Biochemist: The target is a Knr4/Smi1-like domain-containing protein from an unclassified Chitinophaga.

Target sequence: MKNSISAVIERMIKDCSIKLVPAKMGEVAQFEFITGFQLPDEMRTFYSLYSEMEEENEMFRILPLKEIIENGQLKSDYIEFAEYMIYSDTWAVTINGEDRNDYFIEGYKWRENSFADFLVRYLNGGVDKGLYNLY

Starting minibinder: DFRERIRRLLRRAIEVLEEVLEILEDPDSPVELPEDLLEDFDDFGFRYDRMVKDRRKAIRRLKRVIEFLEELLQ

The predicted pose of the binder on its target:
């Protein structure tokens, strides 16, 4: 089933256990210029609206682009964009070649080919049941 | 036994997190950890240098992880 990033974002806005921090002007452009990493379109859509997502309990976070730069593990085709329990686990996006939309997302024990689908997994089951797929 | 070993690891993780929390909550304390404490914190898989960039958030996050681990012990 194909998930629209717009529908997923609407779902995130309605989820009271999630805090979405509004984006500041120019963050995406600055990130792509500094790092050489061209965000997939779905991620550009998200980061154009929000600089960060975190659970109310702050255990799982989608990192602000500034923090990704500061973490220093940057390549033009790879970034770690989310973390759980003070970086005990992370999720990364890898671009396959020159097409920014030919990518996969990888974390512990699983892989997803779409940022929207990654977010749906999280929204459906959190870290344990959704992202780790423990059921 | 295996269950008791897991519980001992959780208690030890909580102890390490509480020591780091105490240091960060002291406004006069430097954010540098004693080397042995930093090593223990890192051994549990946490990343101190990334966390401590925002001291107030670090304190909140430590408290939340401690609460989570305490719930697992219950």
């Amino acid at each position: 089933m194909k998930n629209s990033i717009s529908a997923v974002i609407e779902r995130m806005i309605k989820d009271c256990s999630i805090k979405l921090v509004p984006a500041k002007m120019g963050e995406v452009a600055q990130f792509e210029f500094i790092t050489g990493f061209q965000l997939p379109d779905e991620m550009r859509t998200f980061y154009s609206l929000y600089s960060e997502m975190e659970e109310e309990n702050e255990m799982f976070r989608i990192l602000p682009l500034k923090e990704i730069i500061e973490n220093g593990q940057l390549k033009s085709d790879y970034i770690e964009f989310a973390e759980y329990m003070i970086y005990s686990d992370t999720w990364a996006v890898t671009i396959n070649g020159e097409d920014r939309n030919d990518y996969f997302i990888e974390g512990y024990k699983w892989r997803e080919n779409s940022f929207a689908d990654f977010l749906v997994r999280y929204l459906n089951g959190g870290v344990d049941k959704g992202l780790y797929n423990l059921y | 036994d295996f269950r008791e070993r897991i519980r001992r690891l959780l208690r030890r993780a909580i102890e390490v997190l509480e020591e780091v929390l105490e240091i960060l909550e002291d406004p006069d304390s430097p954010v540098e950890l004693p080397e042995d404490l930093l090593e223990d914190f890192d051994d549990f898989g946490f990343r101190y240098d990334r966390m401590v960039k925002d001291r107030r958030k670090a304190i909140r996050r430590l408290k939340r992880v401690i609460e989570f681990l305490e719930e697992l012990l219950q």

Structural biologist: All structures and binding effects here are computed, and none has been checked experimentally.

Biochemist: What does K53H/R64G do?

Structural biologist: The modelled interface is about as good as before. The binder's Lys53 hydrogen-bonds to the backbone of target Glu70, whereas histidine rests against target Asn71. Glycine gives up most of Arg64's contact with target Asn57. New binder contacts, Phe41 with target Ile86 and Gly45 with target Ser88, may compensate. The starting design remains the current lead.

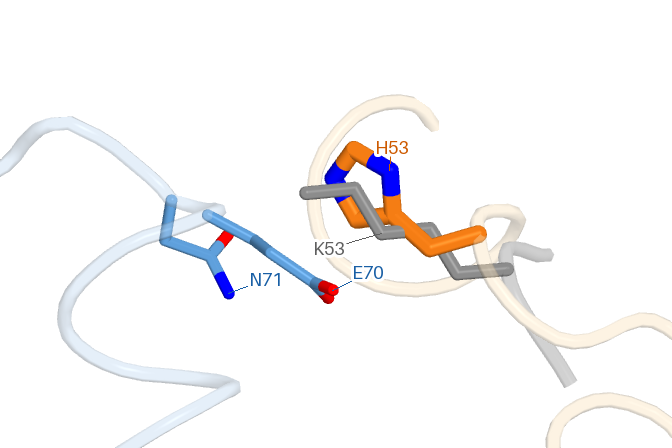
K53H near target Glu70 and Asn71, with the old side chain gray, the new one orange and target residues blue. Each close-up shows one of several predicted models, with close polar atoms joined by dashes; the text follows the consensus of the predictions, so the two can differ.

Biochemist: And F41M/G45R?

Structural biologist: This is expected to hurt badly, leaving no reliable binding arrangement. The binder's Phe41 and loop residue Gly45 both graze target Ile86. Arginine may crowd that loop, though either change could be responsible.

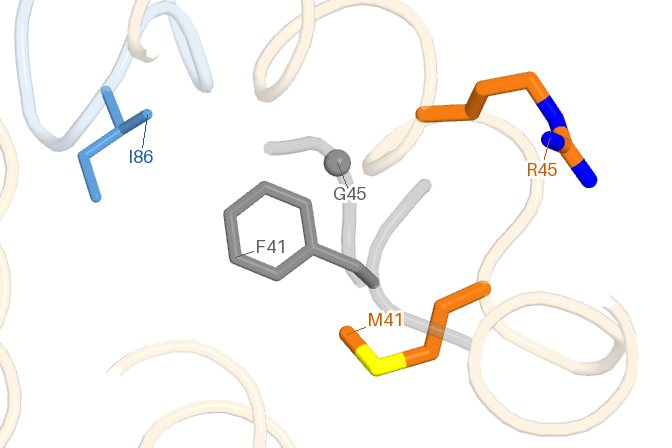
F41M/G45R overlaid on the earlier pose, beside target Ile86.

Biochemist: What about L10I/R50F?

Structural biologist: The predicted effect is neutral, so neither change is kept. Binder position 10 makes no lasting contact. Phe50 loses arginine's salt bridge to target Glu80 but lies against target Asn71, Gln73 and Tyr87, so packing may substitute for charge.

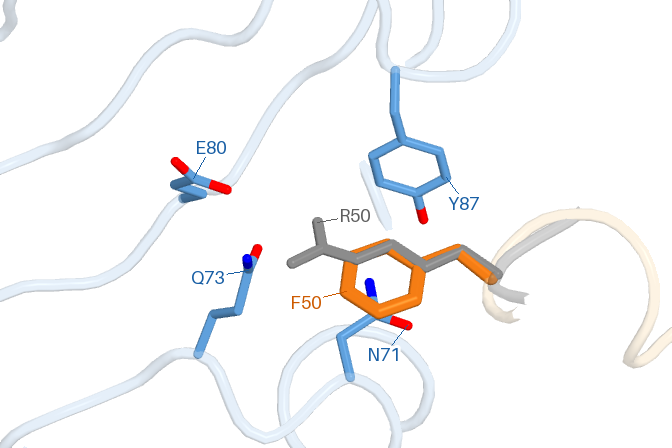
R50F with target Asn71, Gln73, Glu80 and Tyr87.

Biochemist: How does G45E/M51Y fare?

Structural biologist: The modelled interface deteriorates sharply, and the binder's placement becomes uncertain. Its Gly45 again acquires a side chain, while Met51, which touches target Ile86, becomes a rigid ring. Either might fit poorly.

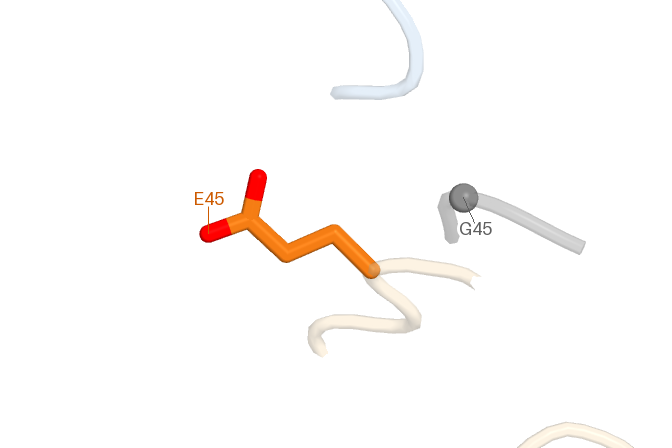
G45E overlaid on the earlier pose, with no target residue close enough to draw.

Biochemist: Take R61L/V65N, in the binder's fourth helix.

Structural biologist: That is expected to help, and it becomes the current lead. The binder's Arg61 forms a salt bridge with target Glu83 and a hydrogen bond to target Glu58's backbone, but sits near the target's own Arg61. Leucine sacrifices those bonds and removes the like-charge pairing, perhaps a worthwhile trade. Binder Asn65 keeps valine's contacts with target Met85 and Ile86 and adds Met59. Either change may deserve the credit.

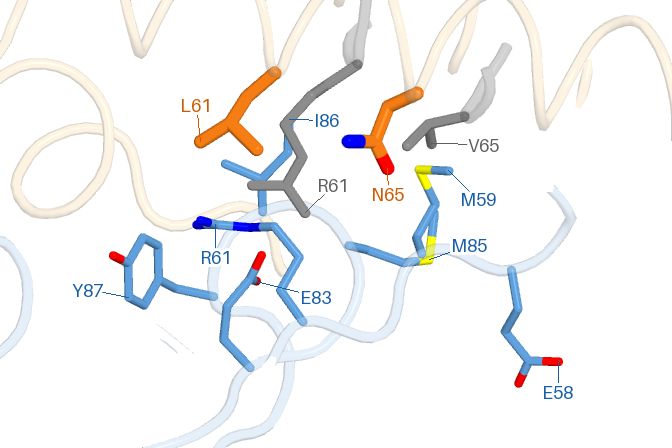
R61L/V65N among target Glu58, Met59, Arg61, Glu83, Met85 and Ile86.

Biochemist: What happens with R47L/F68Y on that background?

Structural biologist: It is expected to hurt greatly, with no convincing complex emerging. In the current lead, binder Arg47 lies along target Tyr87 and makes a backbone hydrogen bond with target Ile86. Binder Phe68 meets target Met59 and Met85. Branched leucine might disturb the loop, or tyrosine's hydroxyl might suit the methionines poorly.

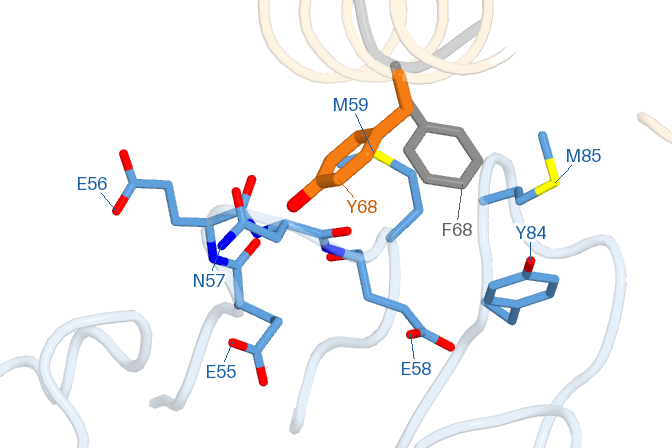
F68Y overlaid on the earlier pose, near target Met59 and Met85.

Biochemist: And F41N/N65Y?

Structural biologist: The modelled interface deteriorates so far that no pose is trustworthy. Asparagine removes the binder ring touching target Ile86, while tyrosine may overfill Asn65's place beside target Met59, Met85 and Ile86.

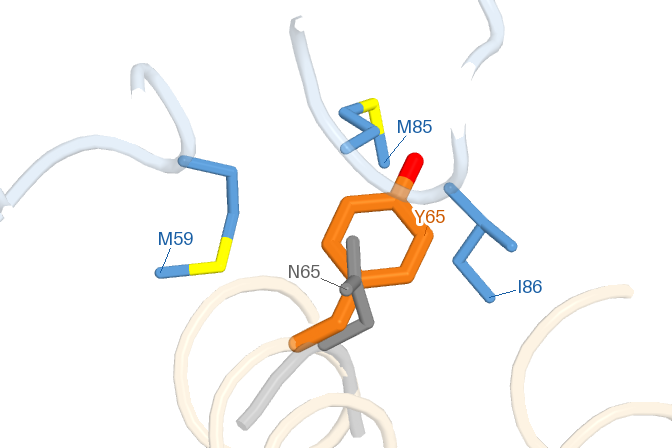
N65Y overlaid on the earlier pose, beside target Met59, Met85 and Ile86.

Biochemist: What comes of A13K/E71R?

Structural biologist: The modelled interface improves, making this the current lead. Binder position 13 has no stable target contact before or after. Arg71 brushes target Glu56 and Asn57, and positive charge plausibly suits that acidic loop better than glutamate does. Binder Lys57 also gains a salt bridge to target Glu70, although binder Asn65 loses touch with target Met85.

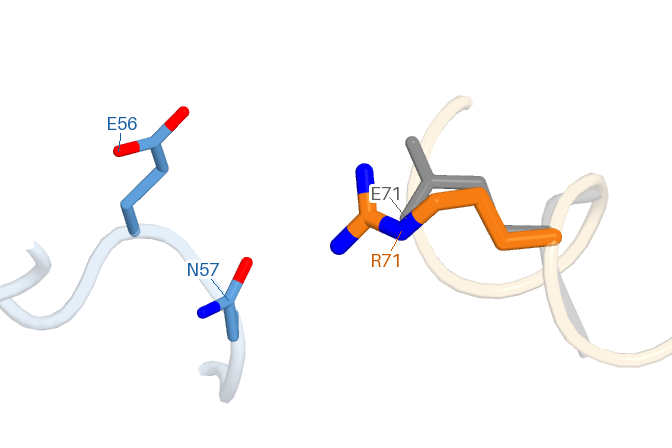
E71R near target Glu56 and Asn57.

Biochemist: How about F44T/K53N?

Structural biologist: The pair is expected to hurt considerably. Threonine loses binder Phe44's light touch on target Ser88. Asn53 trades lysine's contact with target Glu70 for a hydrogen bond to target Asn71, and binder Lys57 loses its bridge to Glu70. Weaker charge pairing could contribute, as could the missing ring.

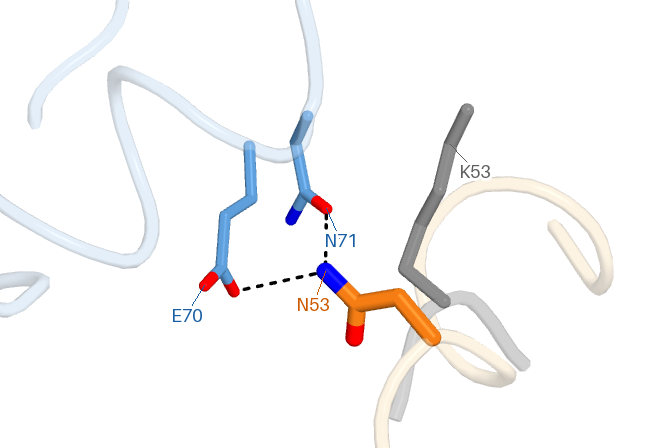
K53N beside target Glu70 and Asn71.

Biochemist: And F41E/F68L?

Structural biologist: The modelled interface deteriorates severely, without a dependable pose. The binder loses rings facing target Ile86 and target Met59 and Met85. Charged glutamate and smaller leucine may cover those hydrophobic side chains poorly.

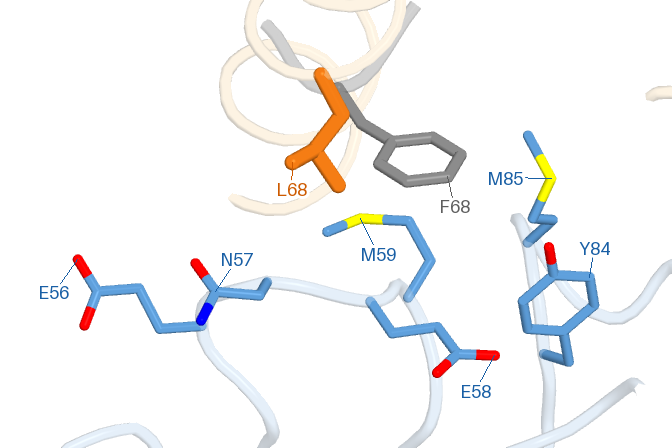
F68L overlaid on the earlier pose, near target Met59 and Met85.

Biochemist: What does D43N/L72K bring?

Structural biologist: It is expected to help, and both changes join the current lead. Neither binder position contacts the target consistently, before or after, so contacts don't explain the gain. A more positive binder might suit this acidic surface.

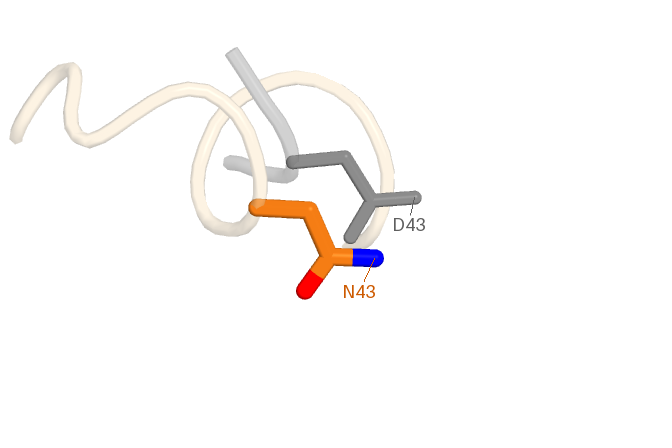
D43N, with no target residue near enough to show.

Biochemist: What about F41W/R50S?

Structural biologist: The modelled interface deteriorates drastically, and docking becomes unreliable. Binder Arg50 now engages target Gln73, Glu80 and Tyr87, a span serine probably cannot cover. Tryptophan may also be too bulky for Phe41's place against target Ile86.

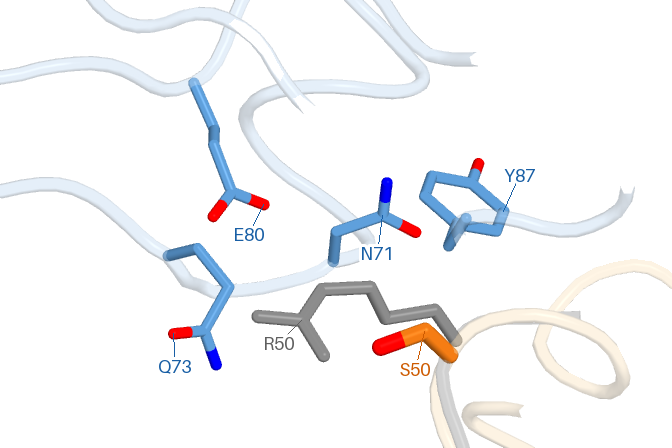
R50S overlaid on the earlier pose, with target Asn71, Gln73, Glu80 and Tyr87.

Biochemist: And L9A/D42G?

Structural biologist: That is expected to hurt. Neither binder position holds a target contact, yet binder Arg50 loses its hydrogen bond to target Gln73. The cause may be indirect, since glycine tends to destabilize helices and alanine offers less internal packing.

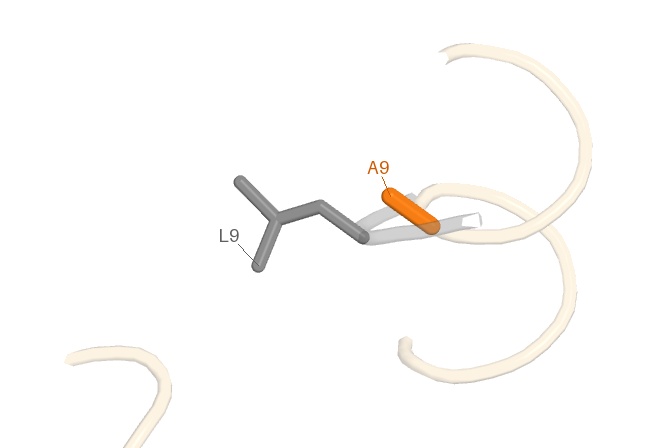
L9A, with no target residue within drawing range.

Biochemist: How does F44I/F46Y turn out?

Structural biologist: The modelled interface deteriorates greatly, leaving the binder without a credible position. Its Phe44 skims target Ser88, and its Phe46 sits against target Met85 and Ile86. A hydroxyl may be unwelcome on that nonpolar patch, or branched isoleucine may unsettle the second helix.

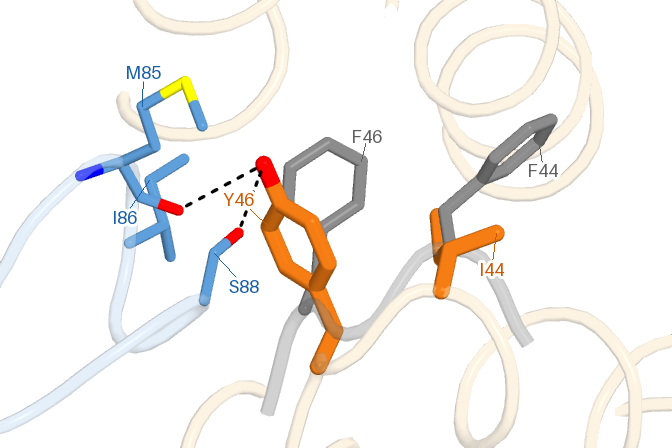
F44I/F46Y with target Met85, Ile86 and Ser88.

Biochemist: What about F46L/R64K?

Structural biologist: These are expected to hurt substantially. Binder Leu46 only just reaches target Met85 and Ile86. Lys64 preserves arginine's salt bridge to target Glu54, backbone hydrogen bond to target Glu55 and contact with target Met59. That makes the lost ring the likelier cause, though it isn't isolated.

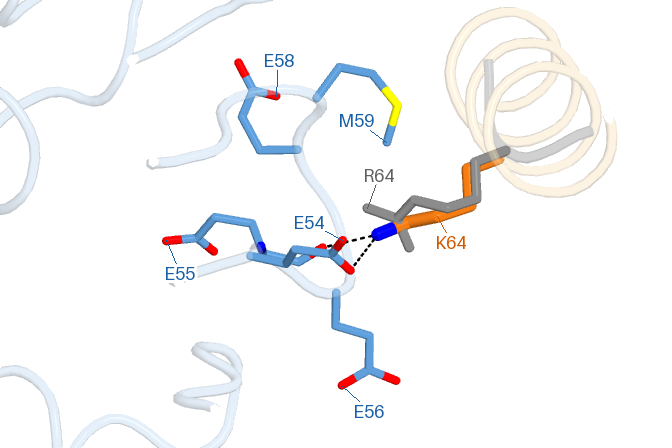
R64K with target Glu54, Glu55 and Met59.

Biochemist: And V16A/M51V?

Structural biologist: The modelled interface deteriorates. Binder Val51 retains methionine's contact with target Ile86 and adds Tyr87, while position 16 stays out of contact, so the contacts offer no clear explanation. Smaller side chains might weaken the binder's own packing.

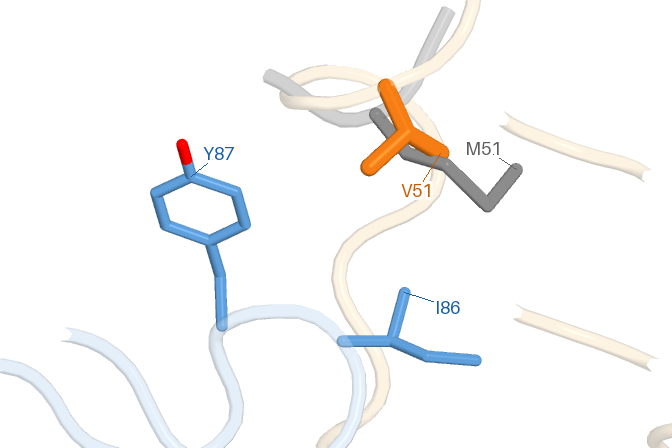
M51V beside target Ile86 and Tyr87.

Biochemist: What does F46W/R64N do?

Structural biologist: It is expected to hurt markedly. Binder Trp46 keeps contact with target Ile86 but loses Met85, as does binder Leu69 lose Met85. Short, neutral Asn64 still touches target Met59 but forfeits the bonds to target Glu54 and Glu55. Both changes plausibly cost something.

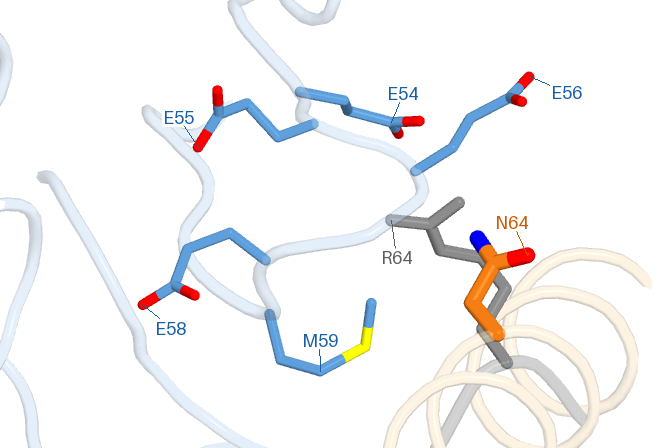
R64N near target Glu54, Glu55 and Met59.

Biochemist: And R47M/M51L?

Structural biologist: The modelled interface deteriorates steeply, and no placement is persuasive. Binder Arg47 and Met51 both engage target Ile86. Methionine could in principle keep the backbone hydrogen bond, so the trouble may be lost charge or leucine's different shape.

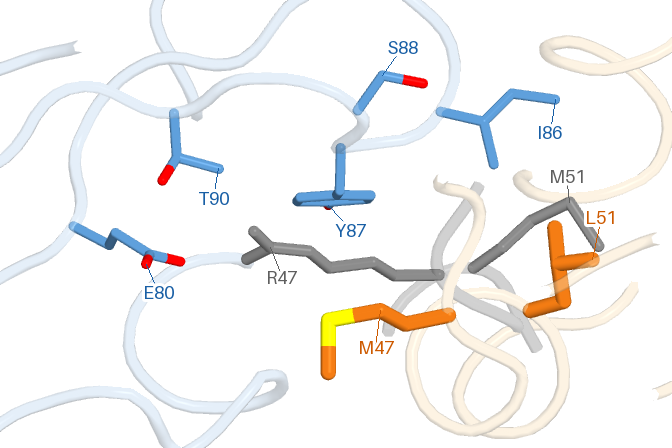
R47M/M51L overlaid on the earlier pose, with target Glu80, Ile86, Tyr87 and Ser88.

Biochemist: Which design comes out best?

Structural biologist: The one carrying A13K/D43N/R61L/V65N/E71R/L72K. Its interface is confidently modelled and predicted to be far better than the starting one.

Final sequence: DFRERIRRLLRRKIEVLEEVLEILEDPDSPVELPEDLLEDFDNFGFRYDRMVKDRRKAIRLLKRNIEFLERKLQ

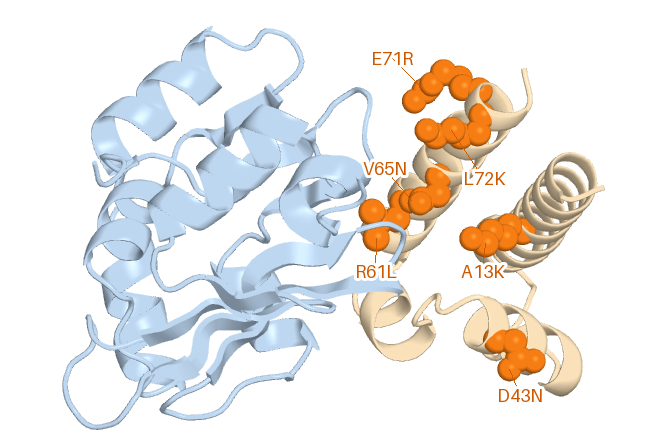
The final complex, with the target pale blue, the binder pale orange and side chains differing from the start as orange spheres.

Biochemist: What does this target want from a binder?

Structural biologist: The predictions favor hydrophobic cover for target Met59, Met85 and Ile86, supplied by binder Phe41, Phe46, Met51, Phe68 and Leu69, with compact Asn65 alongside. The binder loop does best with Gly45 and with Arg47, which bonds backbone to backbone with target Ile86.

Around that patch, they favor long, positive binder side chains: Arg50 for target Glu80, although phenylalanine appears tolerated, Lys53 and Lys57 near target Glu70, and Arg60 and Arg64 for target Glu54. Facing the target's Arg61, the best design has neutral leucine.

They disfavor replacing the binder's interface phenylalanines, including Phe44, even with other aromatics, and probably disfavor loosening its helices. Because changes come in pairs, these single-position preferences remain inferences.